Student: What is the target, and where does the binder sit on it?

Tutor: It is a DUF2027 domain-containing protein from Bacteroidota, possibly just one domain of it. The site spans strands and loops, with aromatic side chains among polar and charged ones.

Student: Here is the target: MIRIQELKAGDFVLAEYEGQQRMGEVTRVDGDQKQVAVETDVQEFWYEPQHLYPIPLSDESLRSLNFEKEEKEDGSVKYKKGSFRLLIAKKDDFSAIEIWYREDKRYQPNVHYIHQLQNHYLQMTKIHLTRDVMV

And here is the starting minibinder: QSELERRIEELARGGNDSKLIADAFFYLSQLVFRARRRGEVAAPARLARILEQVLARGVPVDSQMRRNLRDHVEFLAEARQ

Folding the sequences together gives this model.
């Protein structure tokens, strides 16, 4: 269950209805009523937080956000978007990441989910981390 | 979808099946989403009226569902004109 205080418009989450999860983007947050509007590929719908789930950092989720992958000879992997970098010490191991933007380098052992990465990306770059392609 | 639409007629005739009501609210949001893209408002407008009648009968419905309906009715009223 995601804490509603962690969410803002633009964050990506999984929205659940009757056991089925769909990836969506938060469009509005109402902290007073504890309701979150999420737009999926089929609808926009107001959810209570118990039906919202975080999206884990993974090769798939980072590539869906248009990160370019660079595998190093030492087994480490760098994910790149513009000047922003996300580094992992071992392929497919996102348990502890390092993020870089210009001279700002941060070790982030507590960032495991896309919406948390989006928060750090915004703090560091002043630009929202979103999907580039509109359908 | 035709099966859900057939079951929705039970709500119009006074049915109170809570699972069907929840499914109808969820489906309304999908119809509204399509209407925003394609302009087809007749089906979602009809379903919204059915769900308003359900609420008028005093059937308990979660607050986020009431909020979804209110937002959709506002959109459909504007789009009709």
């Amino acid at each position: 269950m995601i804490r509603i205080q962690e969410l803002k418009a633009g964050d990506f989450v999984l929205a659940e209805y009757e056991g089925q999860q769909r990836m969506g983007e938060v469009t509005r947050v109402d902290g007073d009523q504890k309701q979150v509007a999420v737009e999926t590929d089929v609808q926009e719908f107001w959810y209570e937080p118990q039906h919202l789930y975080p999206i884990p950092l993974s090769d798939e989720s980072l590539r869906s956000l248009n990160f370019e992958k660079e595998e190093k000879e030492d087994g480490s992997v760098k994910y790149k978007k513009g000047s922003f970098r996300l580094l992992i010490a071992k392929k497919d191991d996102f348990s502890a990441i390092e993020i870089w933007y210009r001279e700002d380098k941060r070790y982030q052992p507590n960032v495991h989910y896309i919406h948390q990465l989006q928060n750090h990306y915004l703090q560091m770059t002043k630009i929202h981390l979103t999907r580039d392609v509109m359908v | 979808q035709s099966e859900l639409e057939r079951r929705i007629e039970e709500l119009a005739r006074g049915g109170n099946d809570s699972k069907l009501i929840a499914d109808a609210f969820f489906y309304l949001s999908q119809l509204v989403f399509r209407a925003r893209r394609r302009g087809e408002v007749a089906a979602p407008a009809r379903l919204a009226r059915i769900l308003e009648q359900v609420l008028a009968r005093g059937v308990p419905v979660d607050s986020q569902m009431r909020r979804n309906l209110r937002d959709h009715v506002e959109f459909l009223a504007e789009a009709r004109q």

How do they meet?

Tutor: The binder's second helix lies against target Tyr17, Gln43 and Phe45, and its fourth against Phe45, Trp46 and their neighbours. All structures and outcomes here are computed predictions, not laboratory measurements. Each round makes replacements in the binder and is compared with the template, the best design so far.

Student: What comes of serine 29 to threonine with glutamine 30 to tryptophan?

Tutor: The modelled interaction gets much weaker. Ser29 rested against target Gln43 and Phe45, and Gln30 hydrogen-bonded to Gln43. The variant has no reliable predicted placement, so crowding by the larger side chains is only a guess.

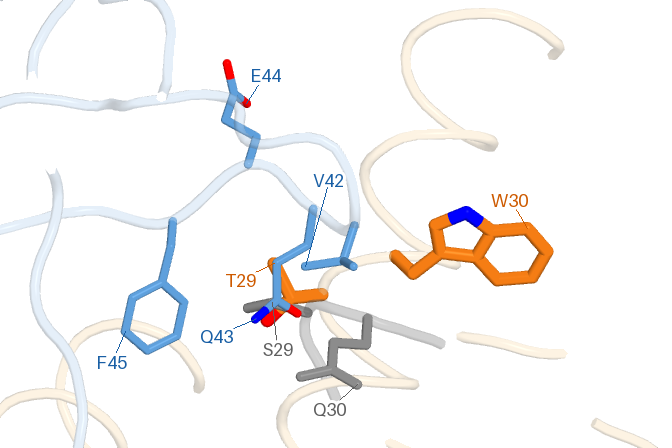
Serine 29 to threonine and glutamine 30 to tryptophan near target Gln43 and Phe45, with old side chains gray, new ones orange and target residues blue. In every panel, a dashed line is a polar contact in that particular model; a bond that most other predictions lack is treated as absent in the text.

Student: And glutamine 30 to tyrosine, alone?

Tutor: That weakens the modelled interaction. Glutamine's side chain both packed and hydrogen-bonded against target Gln43, whereas tyrosine bonds to it only through its own backbone. The ring seems a poor fit here.

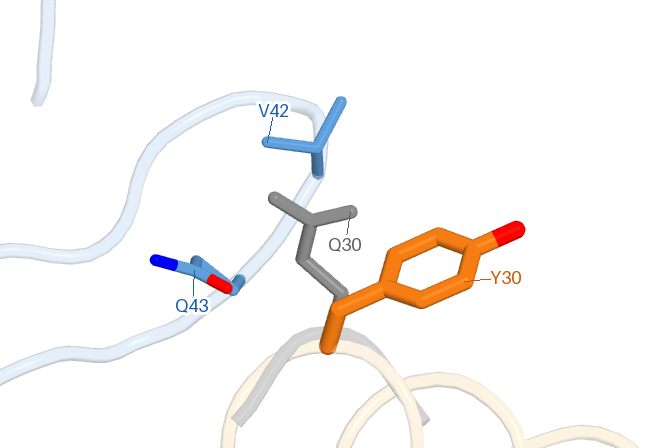
Glutamine 30 to tyrosine beside target Val42 and Gln43.

Student: How about serine 29 to glycine with glutamine 30 to isoleucine?

Tutor: The modelled interaction gets stronger, and this becomes the template. Gly29 only grazes the target, but Ile30 packs against target Val42 as well as Gln43, and binder Phe26 gains a backbone hydrogen bond to Gln43. Isoleucine plausibly suits the nonpolar valine, while glycine may allow a closer approach; their contributions cannot be separated.

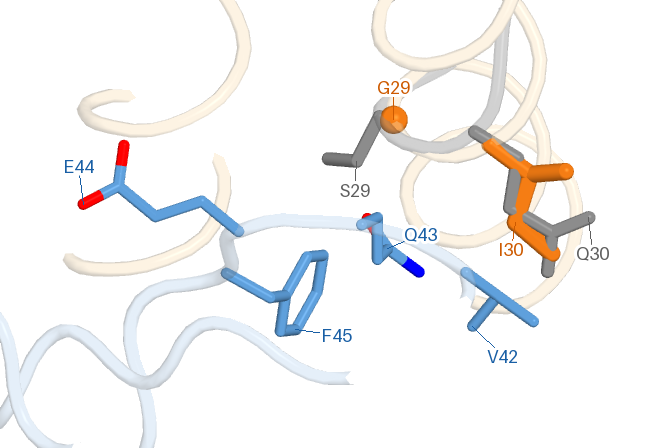
Serine 29 to glycine and glutamine 30 to isoleucine near target Val42, Gln43 and Phe45.

Student: Next is lysine 19 to asparagine with phenylalanine 33 to tyrosine.

Tutor: The result is a weaker modelled interaction. Asn19 gives up lysine's salt bridge to target Glu18. Tyr33 still lies against target Glu39, Val42 and Gln43, though no longer Asp41. Either replacement could be responsible.

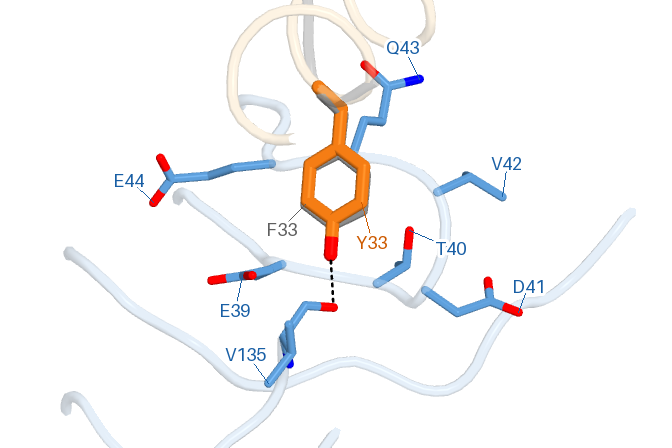
Phenylalanine 33 to tyrosine among target Glu39, Asp41, Val42 and Gln43.

Student: What about isoleucine 30 to glutamate with arginine 67 to glutamine?

Tutor: The modelled interaction weakens sharply. Glu30 hardly reaches target Val42 and Gln43, where isoleucine packed. On the fourth helix, Arg67 formed a salt bridge with target Asp30, hydrogen-bonded to Gln35 and lay against Trp46; neutral glutamine keeps only the Trp46 contact. Both losses may matter.

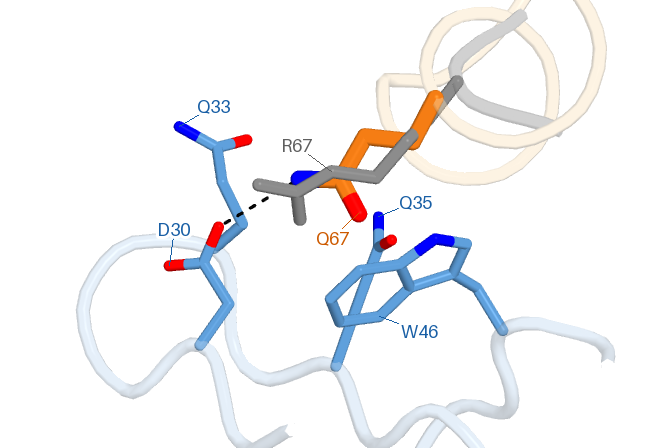
Arginine 67 to glutamine near target Asp30, Gln35 and Trp46.

Student: And aspartate 71 to glycine?

Tutor: This replacement alone makes the modelled interaction much weaker. Aspartate paired with the positive charge of target Arg28 and hydrogen-bonded to Trp46, and glycine does neither. Those bonds look important, although glycine may also loosen the helix.

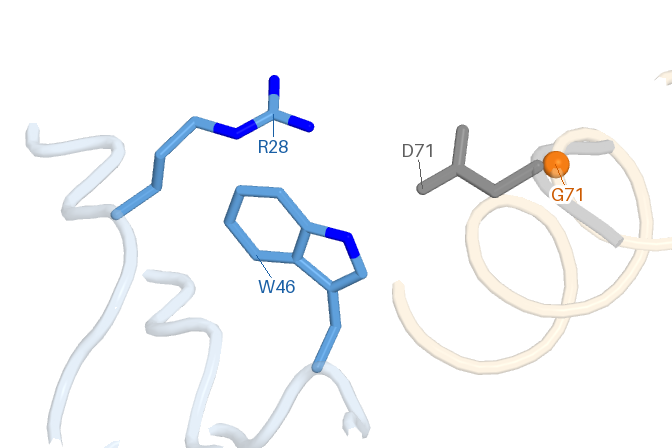
Aspartate 71 to glycine opposite target Arg28 and Trp46.

Student: What follows from aspartate 23 to glutamate with arginine 67 to asparagine?

Tutor: A far weaker modelled interaction, with a placement too uncertain to read contacts from. Asp23 hydrogen-bonded to target Tyr17 through both side chain and backbone. Longer glutamate might disturb that, and short, neutral asparagine cannot reproduce arginine's salt bridge to target Asp30, but these are conjectures.

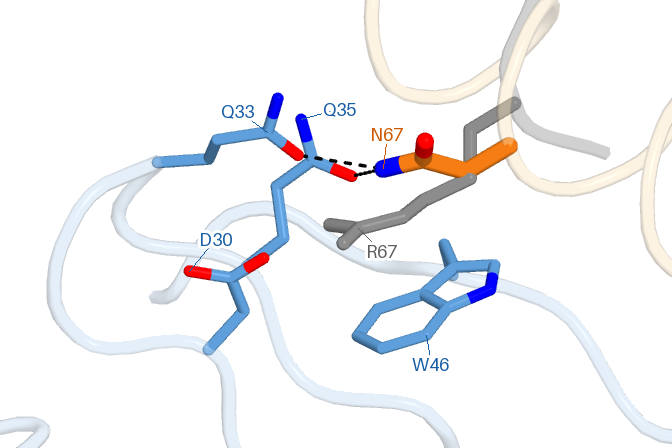
Arginine 67 to asparagine with target Asp30, Gln35 and Trp46.

Student: How does glutamine 64 to histidine fare?

Tutor: It strengthens the modelled interaction, so His64 joins the template. Both side chains pack against target Gln35, Trp46 and Glu48, and the only addition is binder Asp62 coming near the like charge of Glu48. The contacts do not explain the gain, though a flat ring may fit this surface better.

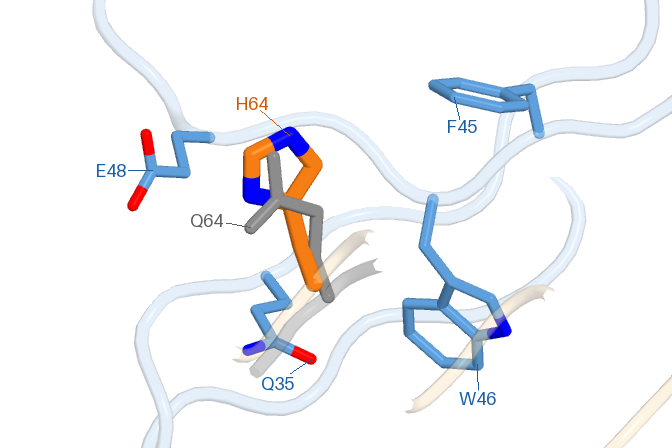
Glutamine 64 to histidine beside target Gln35, Trp46 and Glu48.

Student: And asparagine 68 to tyrosine?

Tutor: The modelled interaction gets far weaker. Asn68 nestled against target Phe45 and Trp46 and hydrogen-bonded to Trp46's backbone. Tyrosine keeps Phe45 and bonds to target Gln43, but loses Trp46. Elsewhere, binder His64 replaces Ser63 in bonding to target Gln35, and binder Phe33 leaves target Glu39. The bulky ring probably shifts the binder while sacrificing a well-placed bond.

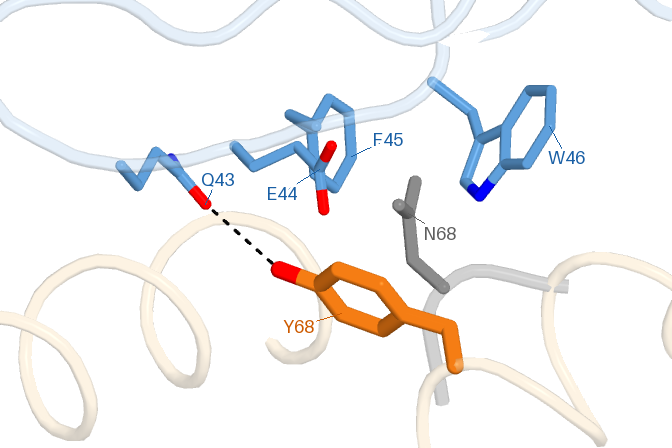
Asparagine 68 to tyrosine near target Gln43, Phe45 and Trp46.

Student: What happens with lysine 19 to threonine?

Tutor: The modelled interaction is essentially unchanged, and the template keeps lysine. Threonine only brushes target Glu18, so the lost salt bridge apparently contributes little. That casts suspicion on Tyr33 in the earlier pair, though Asn19 is never tested alone.

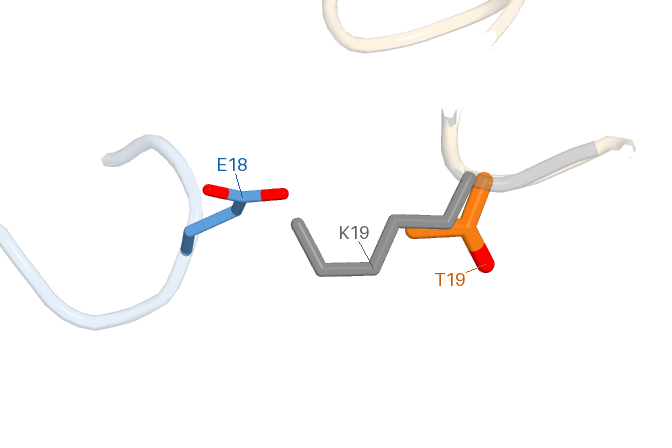
Lysine 19 to threonine opposite target Glu18.

Student: Then lysine 19 to arginine with alanine 22 to arginine?

Tutor: The modelled interaction holds about level, so the template stays. Both arginines form salt bridges with target Glu18, and position 22 retains its backbone hydrogen bond to target Tyr17. Extra charge pairing brings no evident benefit, perhaps because water competes for these groups.

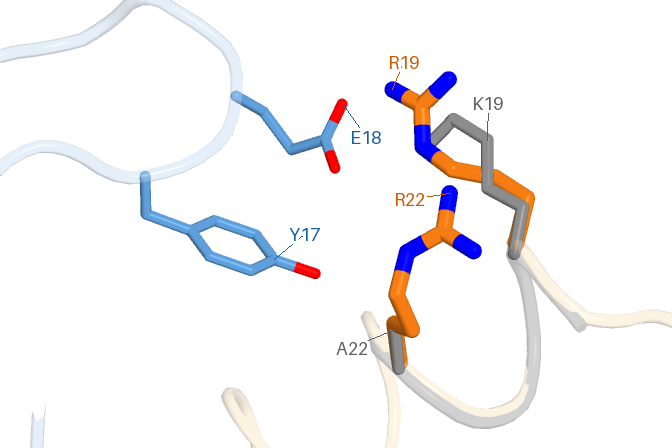
Lysine 19 to arginine and alanine 22 to arginine beside target Tyr17 and Glu18.

Student: What of isoleucine 30 to glutamine with histidine 64 to glutamate?

Tutor: The modelled interaction becomes much weaker. Gln30 still packs on target Val42 and Gln43, adding a backbone bond to Gln43. Glu64 leaves target Gln35 and Trp46 for Tyr47, hydrogen-bonds to His51 and the backbone of Glu48, and sits near Glu48's negative charge. Binder Arg37 also gains a salt bridge to target Glu39. Repulsion and lost Trp46 packing may outweigh these new bonds, but the return to glutamine could share the blame.

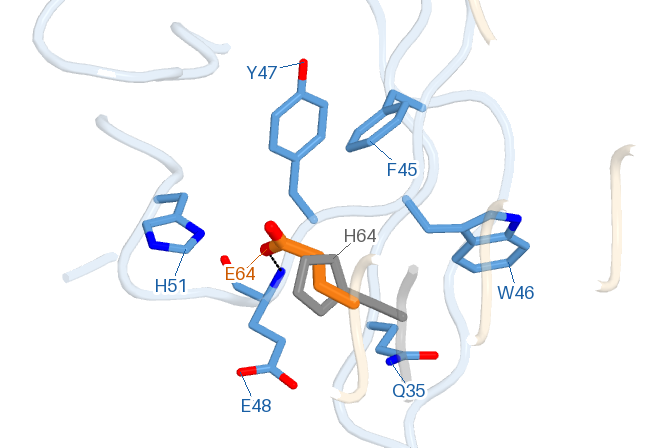
Histidine 64 to glutamate among target Gln35, Trp46, Tyr47, Glu48 and His51.

Student: And phenylalanine 33 to serine with histidine 64 to isoleucine?

Tutor: There is a large weakening of the modelled interaction. Ile64 keeps histidine's partners and adds target Tyr47, but little Ser33 retains only target Gln43, losing Glu39 and Val42. Binder Ile30 also slips off Val42, and Asp23 loses its backbone bond to target Tyr17. This suggests the phenyl ring steadies the second helix, although isoleucine is not cleared.

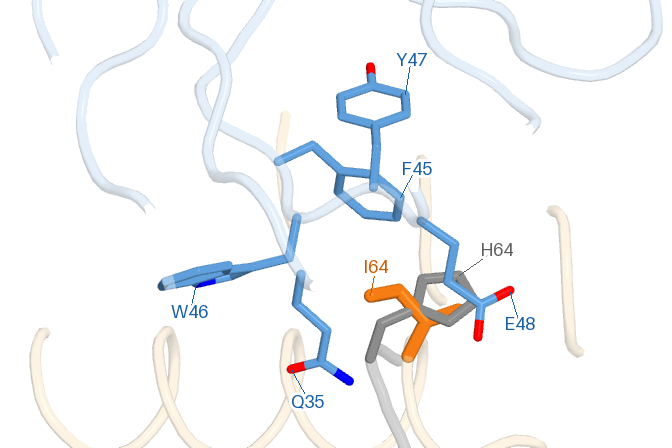
Histidine 64 to isoleucine near target Gln35, Trp46, Tyr47 and Glu48.

Student: Next comes glutamate 52 to glutamine with arginine 67 to leucine.

Tutor: The modelled interaction gets weaker. Position 52, on the third helix, has no lasting target contact either way. Leu67 packs against target Gln33, Gln35 and Trp46, but lacks the salt bridge to Asp30 and the hydrogen bond to Gln35. Binder Ile30 and Met65 also lose packing. Nonpolar contact probably cannot fully replace what arginine supplies.

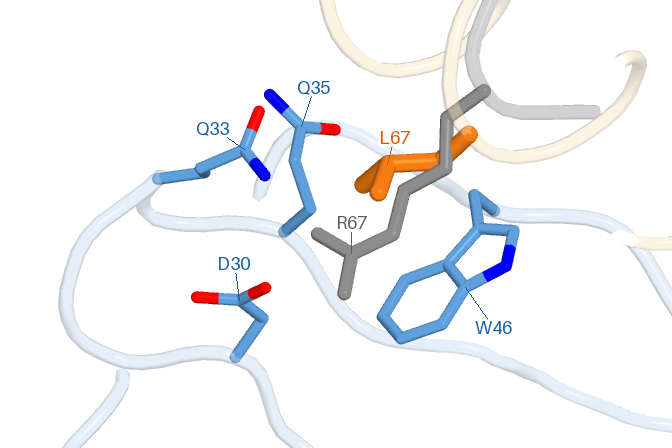
Arginine 67 to leucine with target Asp30, Gln33, Gln35 and Trp46.

Student: How about lysine 19 to glutamate with arginine 67 to proline?

Tutor: That leaves the modelled interaction far weaker. Glu19 loses touch with target Glu18, and Pro67 keeps only target Trp46. Proline also tends to disrupt helices. Since threonine is tolerated at 19, position 67 is the likelier cause, though reversing the charge at 19 may contribute.

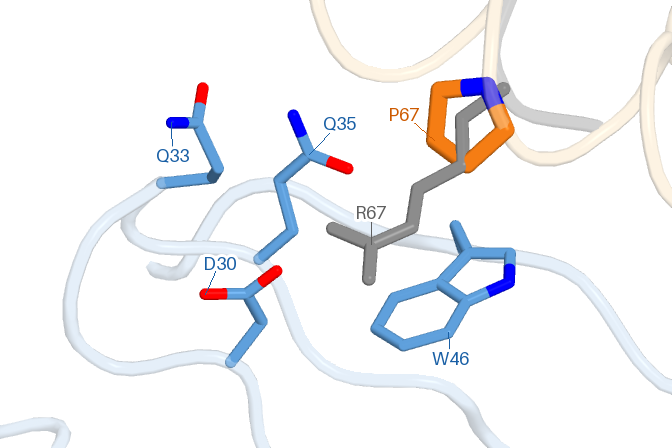
Arginine 67 to proline near target Asp30, Gln35 and Trp46.

Student: And alanine 22 to tryptophan?

Tutor: The modelled interaction weakens greatly. Tryptophan packs against target Tyr17, but binder positions 22 and 23 both lose their backbone hydrogen bonds to it. Arginine at 22 preserved those bonds, so the trouble is probably the broad, rigid ring rather than size alone.

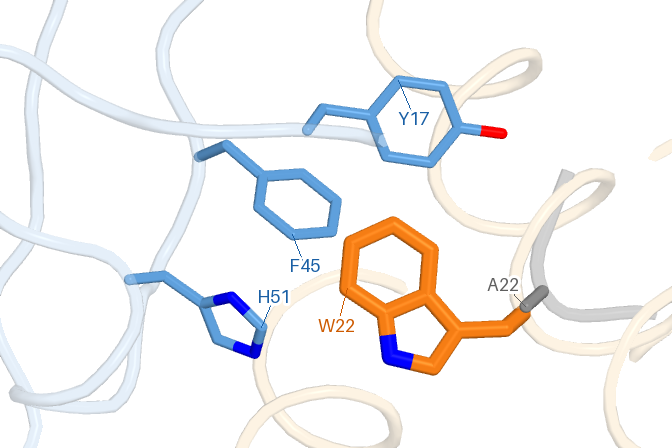
Alanine 22 to tryptophan near target Tyr17, Phe45 and His51.

Student: What do aspartate 71 to glutamate and histidine 72 to phenylalanine do?

Tutor: They make the modelled interaction stronger, and both enter the template. Glu71 keeps the salt bridge to target Arg28 and the hydrogen bond to Trp46, and its longer chain now packs against Trp46 too. His72 only skimmed target Glu44, whereas Phe72 packs on Phe45. Either may help by covering more aromatic surface.

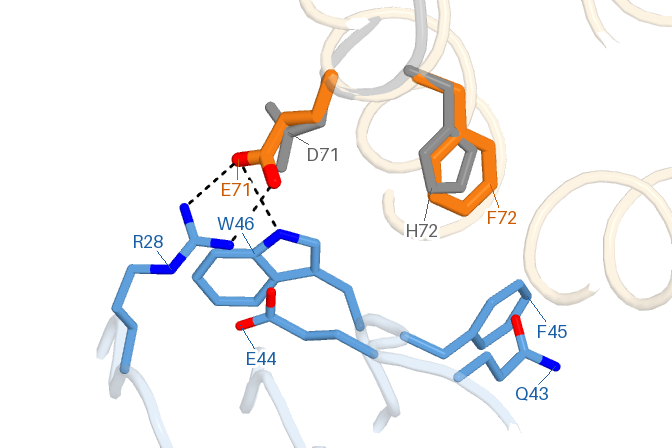
Aspartate 71 to glutamate and histidine 72 to phenylalanine with target Arg28, Glu44, Phe45 and Trp46.

Student: Which design comes out best overall?

Tutor: That template, carrying Gly29, Ile30, His64, Glu71 and Phe72. Its modelled interaction is far stronger than the starting design's, and its interface is confidently predicted. Its sequence is: QSELERRIEELARGGNDSKLIADAFFYLGILVFRARRRGEVAAPARLARILEQVLARGVPVDSHMRRNLREFVEFLAEARQ

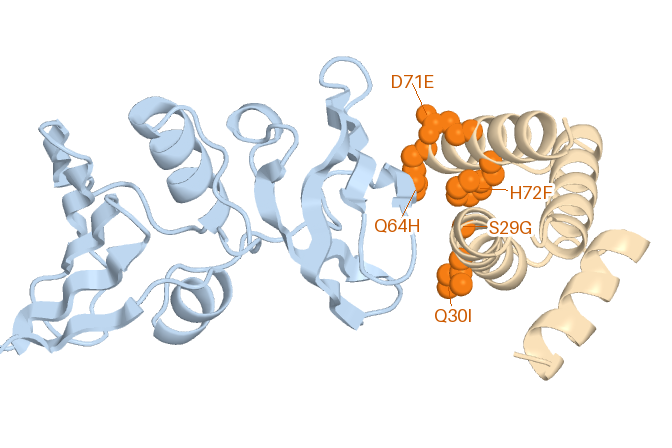
The whole final complex, with the target pale blue, the binder pale orange and side chains that differ from the start as orange spheres.

Student: So what does this target want from a binder?

Tutor: On the fourth helix, the predictions favor an acidic side chain at 71 for target Arg28 and Trp46, arginine at 67 for target Asp30 and Gln35, and compact, polar asparagine at 68 for Trp46's backbone. Histidine suits 64, and Phe72, introduced together with Glu71, joins binder Phe26 and Met65 around target Phe45.

On the second helix, they favor glycine at 29 paired with isoleucine at 30, and phenylalanine at 33, giving nonpolar packing around target Val42 and Gln43. The backbone at 22 and 23 should stay within bonding reach of target Tyr17, while charge pairing with target Glu18 appears optional.

They argue against large rings at binder positions 22, 30 and 68, and against stripping the side chain from 71. With less certainty, because those replacements come in pairs, they also disfavor removing Arg67's charge, shrinking Phe33 or placing an acid at 64 beside target Glu48.